# Mutations in a minibinder against ribose-5-phosphate isomerase B

The binder covered a patch of bacterial ribose-5-phosphate isomerase B where a helix bearing tyrosine, arginine, glutamate and histidine lay beside a loop rich in lysine and glycine. Another arginine and histidine followed that loop at the start of the next helix.

Target sequence: MRVIAIGSDHGGYELKGVLLEYLKGKKTKVIDCGTFSSDTVDYPDIAKLVGSKVVSGEAEFGILICGTGIGICMSANKIRGIRAAVLYNDYAARMAKEHNDANIICFGGRTTEPDAAKQMIEVFMKSKFKGGRHQTRVDKIMSIEE

Starting binder sequence: NLYDTLEEYYEILYRTATDIYELKKELKNYDGAKAEFTPAQLRAIIADQELDFKEIYAAYEAFVKKNFQ

Predicted starting complex, target first:
């Protein structure tokens, strides 16, 4: 059984709800890191919570959602060990895993159709990291944190 | 175990080969009104996928040699 951490600010709250239902049907364990209402929250605080679950290994990967996905992705990428990617189509979802070995994927709640988000998650989950020259590049990405 | 690792190699090689086939078919039957990518972009994506396949296949051969000879 796969363990996934998910979080959103208020801009991603509705889409997070849709994705929670979708993931429930996929026999996945989901750690919901908030937010838990449509009340305004700061997305960096949510990114920290999800990022900690991914870095600790409690979650295999994380999902983060804000208005556009951009700010929450930036926040996640400040966390040591995180490789976060904003997904905007199925090709991006495949490459995020196959080439970049992303461990957090991000969506915009205002910019992403729910069915498209579900499809991108499906694509990401079915994809496998390809290693080779991509491992070398991922190692260089991780070196930047030093 | 070794057999799980072999299955993983088979799956990713098969998927990569299938993706290359479908991309080449899309390029052959190119329809600019429906396409997400230009022909030049499709050729670049295909070349990347062919490099992926080559690298994965080499890793697979090394794994087999180490563990089954």
């Amino acid at each position: 059984m796969r363990v996934i951490a998910i979080g959103s600010d208020h801009g991603g709250y509705e889409l997070k709800g849709v994705l929670l239902e979708y993931l429930k049907g996929k026999k996945t364990k989901v750690i919901d890191c908030g937010t838990f209402s449509s009340d305004t929250v700061d997305y960096p605080d949510i990114a920290k919570l999800v990022g900690s679950k991914v870095v600790s290994g409690e979650a295999e990967f994380g999902i983060l959602i804000c208005g556009t996905g951009i700010g929450i992705c930036m926040s996640a990428n400040k966390i040591r060990g995180i490789r976060a990617a904003v997904l905007y189509n199925d090709y991006a979802a495949r490459m995020a895993k196959e080439h970049n070995d992303a461990n957090i994927i991000c969506f915009g709640g205002r910019t992403t159709e729910p069915d498209a988000a579900k499809q991108m998650i499906e694509v990401f989950m079915k994809s496998k990291f390809k290693g080779g020259r991509h491992q070398t590049r991922v190692d260089k990405i991780m070196s930047i944190e030093e | 175990n070794l057999y799980d690792t072999l299955e993983e190699y088979y799956e990713i090689l098969y998927r990569t080969a299938t993706d290359i086939y479908e991309l080449k078919k899309e390029l052959k039957n190119y329809d600019g009104a429906k396409a997400e990518f230009t022909p030049a972009q499709l050729r670049a994506i295909i070349a990347d996928q062919e490099l992926d396949f080559k690298e994965i296949y080499a890793a697979y051969e090394a794994f087999v040699k180490k563990n089954f000879q």

The 69-residue binder met this surface mainly through two helices. Helix 1 ran past the target's Arg94, Lys128 and Lys130, while helix 2 reached the target's Tyr91, His99, Lys130, Arg133 and His134. Every structure and effect described here was computed, and nothing was measured in a lab. Each round mutated the best design so far, called the baseline, and was compared with it.

## Round 1: glutamate 11 to valine, isoleucine 45 to valine, leucine 51 to phenylalanine

These mutations were predicted to diminish binding sharply and were dropped. The binder's Ile45 had rested against the target's Tyr91 and its Leu51 against Arg133, while Glu11 only grazed Lys128. The variant could not be placed reliably. Disturbed packing or valine's poor fit in helices may have contributed, but no single mutation could be blamed.

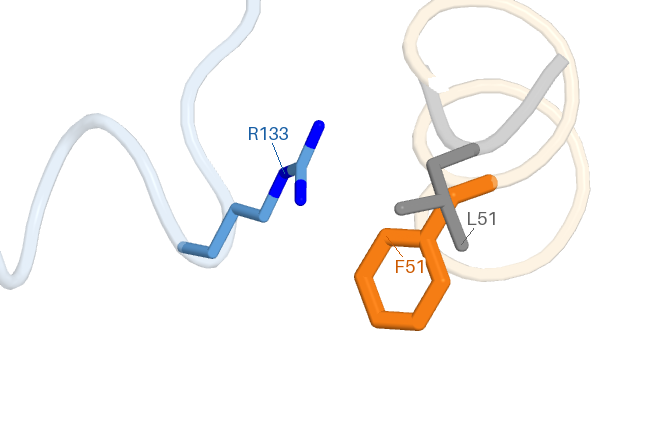
Leucine 51 to phenylalanine beside the target's Arg133, with the old side chain in gray, the new one in orange and the target in blue. Dashes in these pictures mark polar contacts in a single prediction; the text goes by what most predictions agree on, which may be fewer bonds.

## Round 2: glutamate 11 to aspartate, glutamate 55 to proline

Predicted binding was greatly diminished, and the baseline stood. In helix 2, the binder's Glu55 had lain against the target's Arg133, forming a salt bridge and a hydrogen bond to its backbone. No dependable complex emerged for the variant. Proline removes the charge and tends to break helices, making it a likelier cause than the change at the binder's peripheral Glu11.

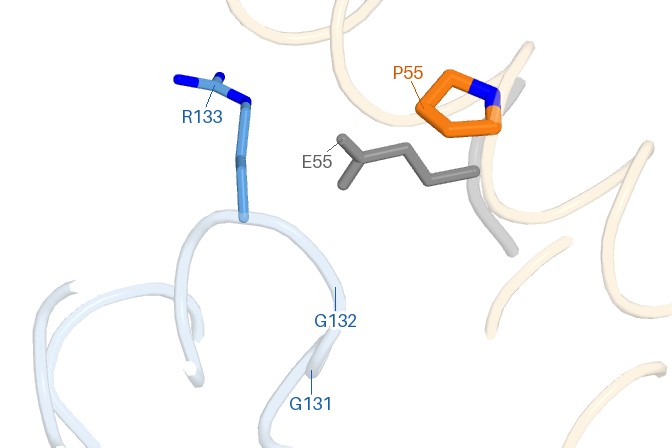
Glutamate 55 to proline, with the target's Gly131, Gly132 and Arg133.

## Round 3: aspartate 19 to alanine

This mutation was predicted to boost binding and entered the baseline. The binder's Asp19, in helix 1, had formed a salt bridge with the target's Arg94 but also sat near the target's negatively charged Glu98. Alanine only brushed Arg94. Relief from repulsion, or from the cost of partly burying a charge, may have outweighed the lost bridge.

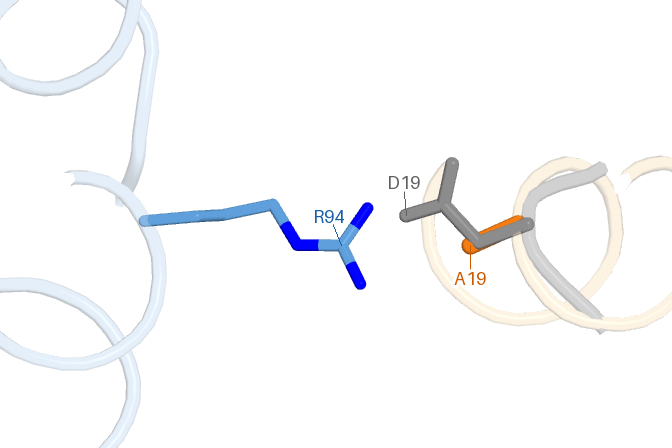
Aspartate 19 to alanine next to the target's Arg94.

## Round 4: alanine 19 to phenylalanine, glutamate 36 to leucine

A large boost in binding was predicted, and both mutations were carried forward. The binder's Phe19 packed against the target's Tyr91 and Arg94, and its Arg15 gained a backbone hydrogen bond with Arg94. In the binder's loop, Leu36 replaced a hydrogen bond to the target's Asn89 with a packing contact. An aromatic ring suits the flat faces of tyrosine and arginine, which may explain the gain, although this round did not separate the two mutations.

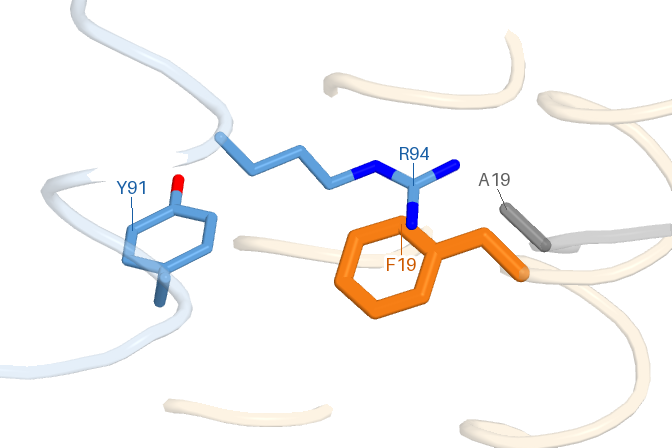
Alanine 19 to phenylalanine, with the target's Tyr91 and Arg94.

## Round 5: tyrosine 10 to glutamate, lysine 28 to glutamate, alanine 40 to serine

Together these were predicted to boost binding, giving a new baseline. None of the three positions made a lasting target contact before or after. Elsewhere, the binder's Leu2 settled against the target's Lys130, and its Tyr3 met Lys128 and hydrogen-bonded to the backbone of Phe129. The binder's Glu11, Leu36 and Glu55 lost packing with the target's Lys128, Asn89 and Gly132, respectively. Added negative charge may have suited this basic surface, but any effect was indirect.

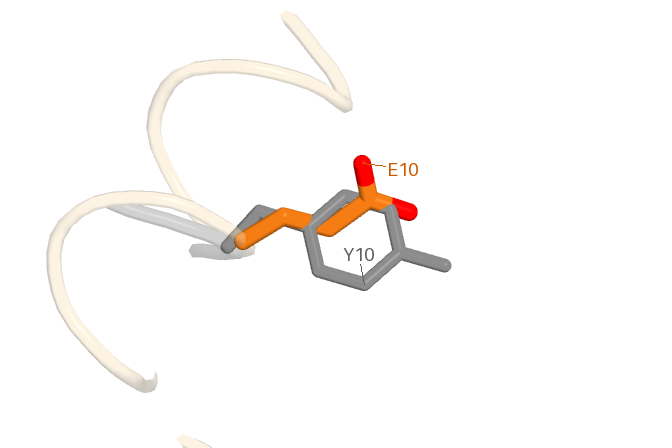
Tyrosine 10 to glutamate, with no target residue near enough to draw.

## Round 6: isoleucine 12 to leucine, threonine 18 to valine

Predicted binding was essentially unchanged, so neither helix 1 mutation was kept. The binder's Ile12 had packed against the target's Lys128, whereas leucine skimmed Lys128, Phe129 and Lys130. Binder position 18 had no steady partner either way. The binder's Leu36 regained the target's Asn89 while its Leu2 and Tyr3 lost their contacts, suggesting that these terminal contacts were not essential.

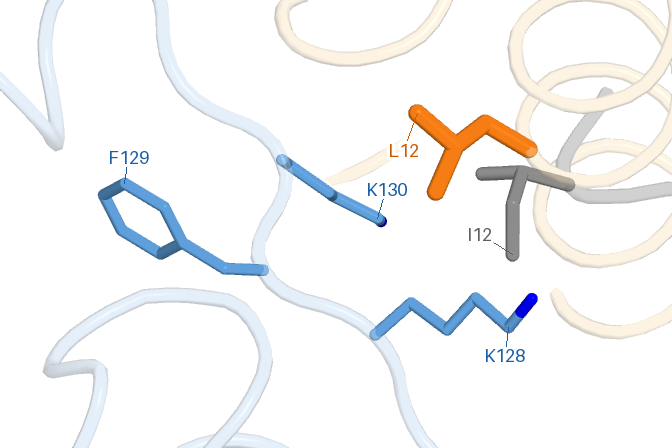
Isoleucine 12 to leucine beside the target's Lys128, Phe129 and Lys130.

## Round 7: glutamate 55 to asparagine

On its own, this mutation was predicted to diminish binding severely, and it was discarded. The variant had no trustworthy placement on the target. Asparagine is shorter than glutamate and neutral, so it could not keep the salt bridge to the target's Arg133 and probably fell short of that residue's backbone. Binder position 55 appeared to need glutamate's charge, reach or helix preference.

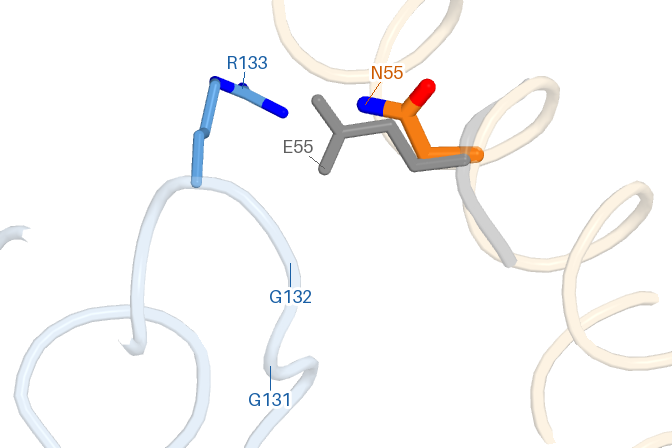
Glutamate 55 to asparagine, laid onto the earlier design's pose, with the target's Gly131, Gly132 and Arg133.

## Round 8: leucine 2 to tyrosine, phenylalanine 19 to methionine, isoleucine 56 to tryptophan

The prediction was for much diminished binding, and the baseline was retained. The binder's Leu2 and Ile56 had both leaned on the target's Lys130, and its Phe19 on Tyr91 and Arg94. Larger rings may have crowded the lysine, while methionine gave up a flat packing face. Without a reliable complex, these possibilities stayed unresolved.

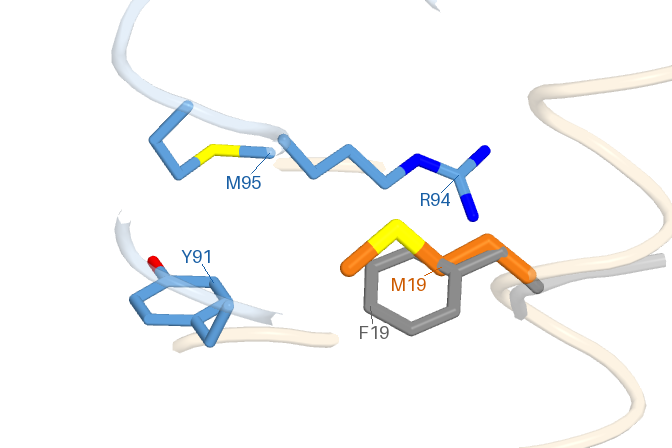
Phenylalanine 19 to methionine, with the target's Tyr91, Arg94 and Met95.

## Round 9: phenylalanine 19 to glutamine, glutamine 49 to arginine, aspartate 52 to tyrosine

This set was predicted to diminish binding steeply and was not adopted. The binder's Asp52 had formed salt bridges with the target's Lys130 and Arg133 and hydrogen bonds with His99 and His134, while its Gln49 had hydrogen-bonded to Lys130. The variant found no convincing position. Losing the central acid, placing arginine beside a lysine and removing the binder's Phe19 ring were all plausible causes.

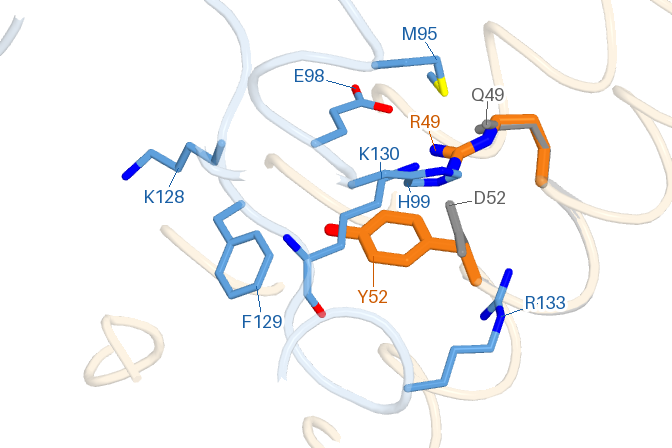
Aspartate 52 to tyrosine and glutamine 49 to arginine, laid onto the earlier design's pose, with target residues including His99, Lys130 and Arg133.

## Round 10: arginine 15 to glutamate, threonine 18 to glycine

Binding was predicted to diminish, so the pair was set aside. The binder's Arg15 had made a backbone hydrogen bond with the target's Arg94, but neither Glu15 nor Gly18 held a contact. The binder's Leu2, Tyr3 and Leu36 shifted contacts just as in round 6, where there had been little net effect. That pointed toward the lost hydrogen bond or glycine loosening helix 1.

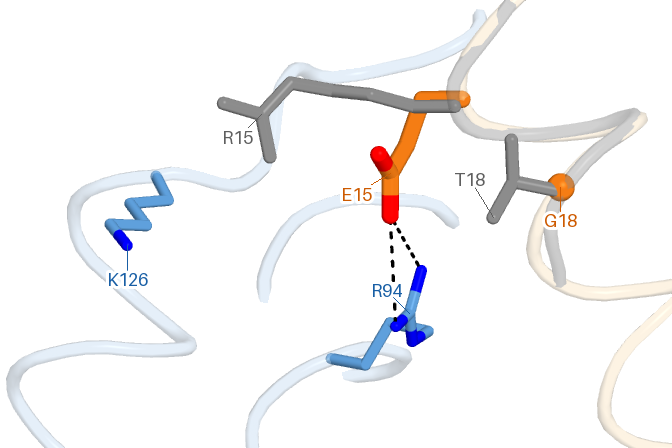
Arginine 15 to glutamate and threonine 18 to glycine, with the target's Arg94 and Lys126.

## Round 11: glutamate 8 to tyrosine, aspartate 48 to arginine

The pair strongly diminished predicted binding and was rejected. The binder's Glu8 had formed a salt bridge with the target's Lys128, and its Asp48 had held Arg133 through a salt bridge and a backbone hydrogen bond. The new complex was too uncertain to interpret, but removing both acids and setting one arginine against another probably spoiled the charge match.

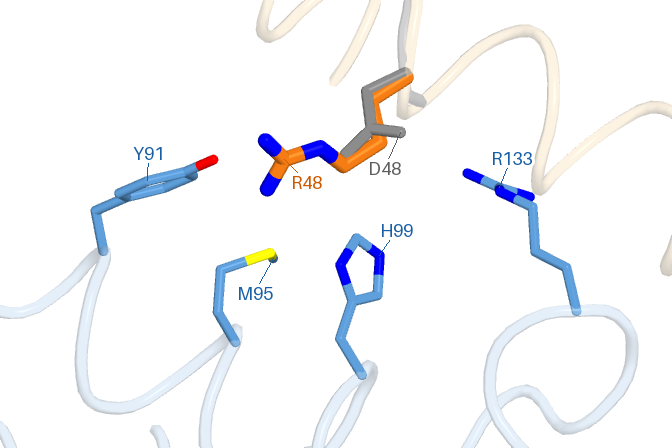
Aspartate 48 to arginine, laid onto the earlier design's pose, with the target's Tyr91, Met95, His99 and Arg133.

## Round 12: tyrosine 3 to serine, aspartate 48 to tryptophan

Greatly diminished binding was predicted, leaving the baseline in place. Serine lacked the ring with which the binder's Tyr3 had met the target's Lys128, and tryptophan put neutral bulk where an acid had paired with the target's Arg133. No reliable arrangement resulted. Because the Tyr3 contacts had seemed dispensable in round 6, suspicion fell more on position 48.

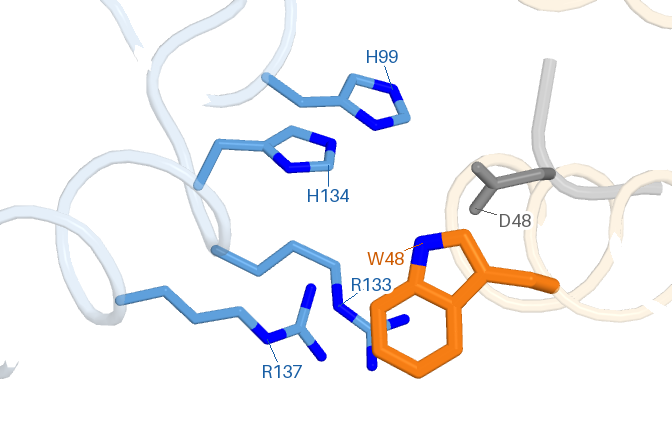
Aspartate 48 to tryptophan among the target's His99, Arg133, His134 and Arg137.

## Round 13: leucine 2 to glutamate

This mutation was predicted to leave binding about the same and was not kept. The binder's Leu2 had rested on the target's Lys130, but glutamate found no steady partner despite its complementary charge. The binder also lost Tyr3 packing and the Glu8 salt bridge at the target's Lys128, along with the Asp48 backbone hydrogen bond to Arg133. The contacts did not explain why this cost so little.

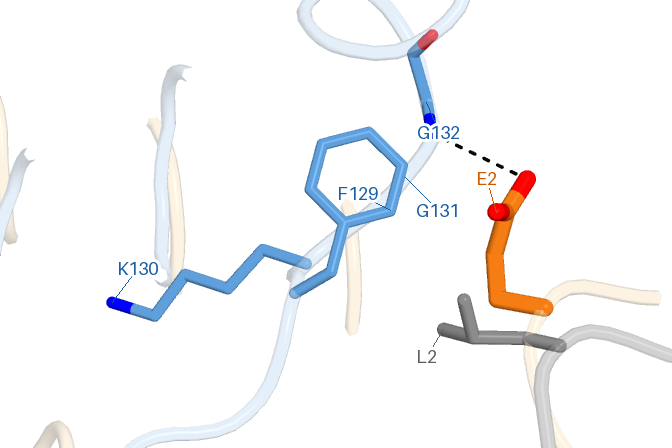
Leucine 2 to glutamate near the target's Phe129, Lys130, Gly131 and Gly132.

## Round 14: aspartate 48 to tyrosine, glutamate 55 to tyrosine

The two tyrosines were predicted to diminish binding drastically, and the baseline held. Both original helix 2 acids had formed salt bridges with the target's Arg133, and without them the binder could not be positioned with confidence. Aromatic rings can stack on arginine, but here they apparently could not replace charge pairing.

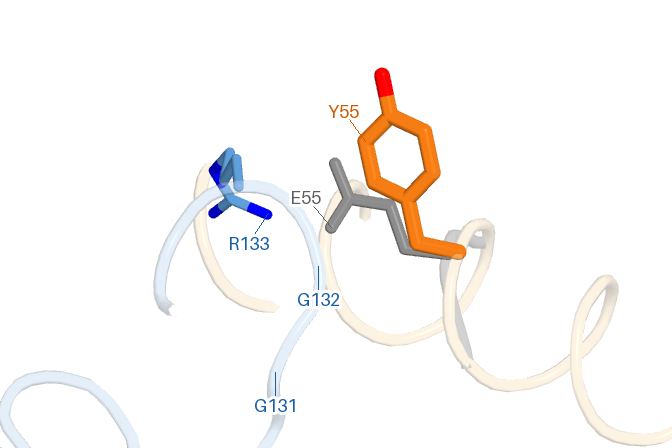
Glutamate 55 to tyrosine, laid onto the earlier design's pose, with the target's Gly131, Gly132 and Arg133.

## Round 15: leucine 36 to glutamate, isoleucine 56 to leucine

These mutations boosted predicted binding and joined the baseline. The binder's Leu36 had been making only glancing contact with the target's Asn89, and returning to glutamate restored the original hydrogen bond. The binder's Leu56 packed against the target's Lys130 as isoleucine had. The recovered bond, leucine's greater helix preference or both may have helped.

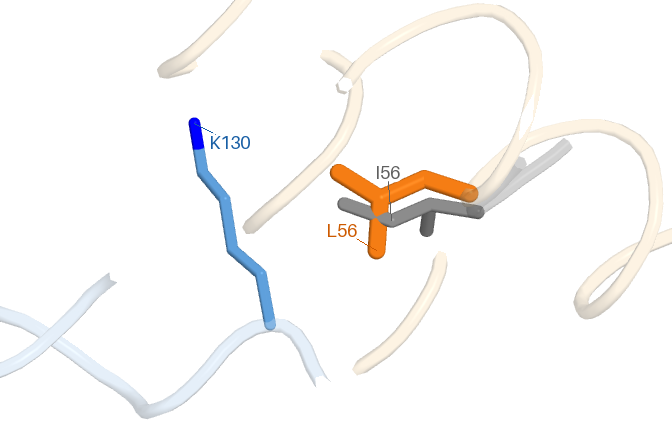
Isoleucine 56 to leucine beside the target's Lys130.

## Round 16: phenylalanine 19 to glutamine

This single mutation was predicted to diminish binding greatly and was dropped. The binder's Gln19 still lay against the target's Arg94 and added a hydrogen bond to it, but no longer packed against the target's Tyr91. The binder's Leu2 and Tyr3 contacts also disappeared. A ring spanning both target side chains seemed more valuable than a polar bond to the arginine, consistent with aspartate faring worse than alanine here.

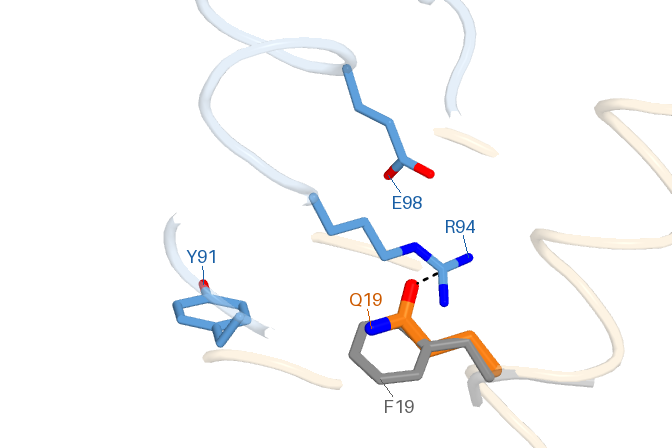
Phenylalanine 19 to glutamine, with the target's Tyr91, Arg94 and Glu98.

## The final design

The round 15 baseline was the best overall, with a large predicted boost in binding over the start. It carried tyrosine 10 to glutamate, aspartate 19 to phenylalanine, lysine 28 to glutamate, alanine 40 to serine and isoleucine 56 to leucine.

Final binder sequence: NLYDTLEEYEEILYRTATFIYELKKELENYDGAKAEFTPSQLRAIIADQELDFKELYAAYEAFVKKNFQ

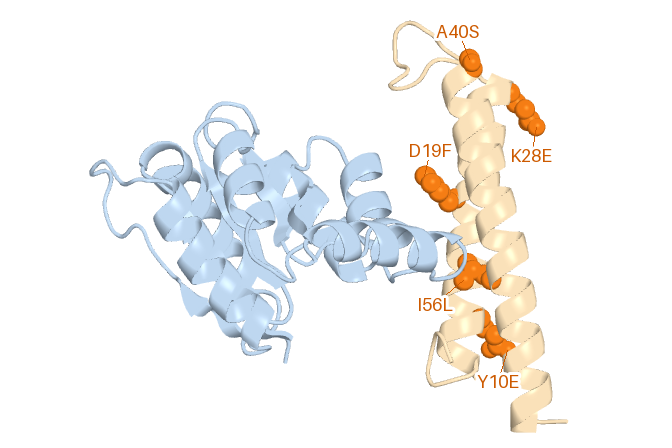
The final complex, with the target in pale blue, the binder in pale orange and side chains that differ from the start as orange spheres.

## What this target wanted from a binder

The predictions favored an acidic stripe along binder helix 2, with Asp48, Asp52 and Glu55 around the target's Arg133, and Asp52 also reaching the target's Lys130, His99 and His134. The evidence was cleanest for Glu55, since the other two were only mutated in combinations. They also favored phenylalanine at binder position 19, against the target's Tyr91 and Arg94.

In supporting roles, the best model placed the binder's hydrophobic Phe37 and Ile45 on the target's Tyr91, its Ile12 and Leu56 along the target's loop lysines, and its Leu51 on Arg133. Polar side chains at binder positions 16 and 49 hydrogen-bonded to the target's Lys130, and the binder's Glu36 to Asn89. Binder positions 2 and 12 tolerated some change, and extra negative charge outside the interface may have helped.

The predictions argued against polar replacements for the binder's Phe19, even those able to bond with the target's Arg94, and against neutral, bulky or positive replacements in the acidic stripe. Variants that put proline or glycine into the binder's helices also fared worse, although always alongside another mutation.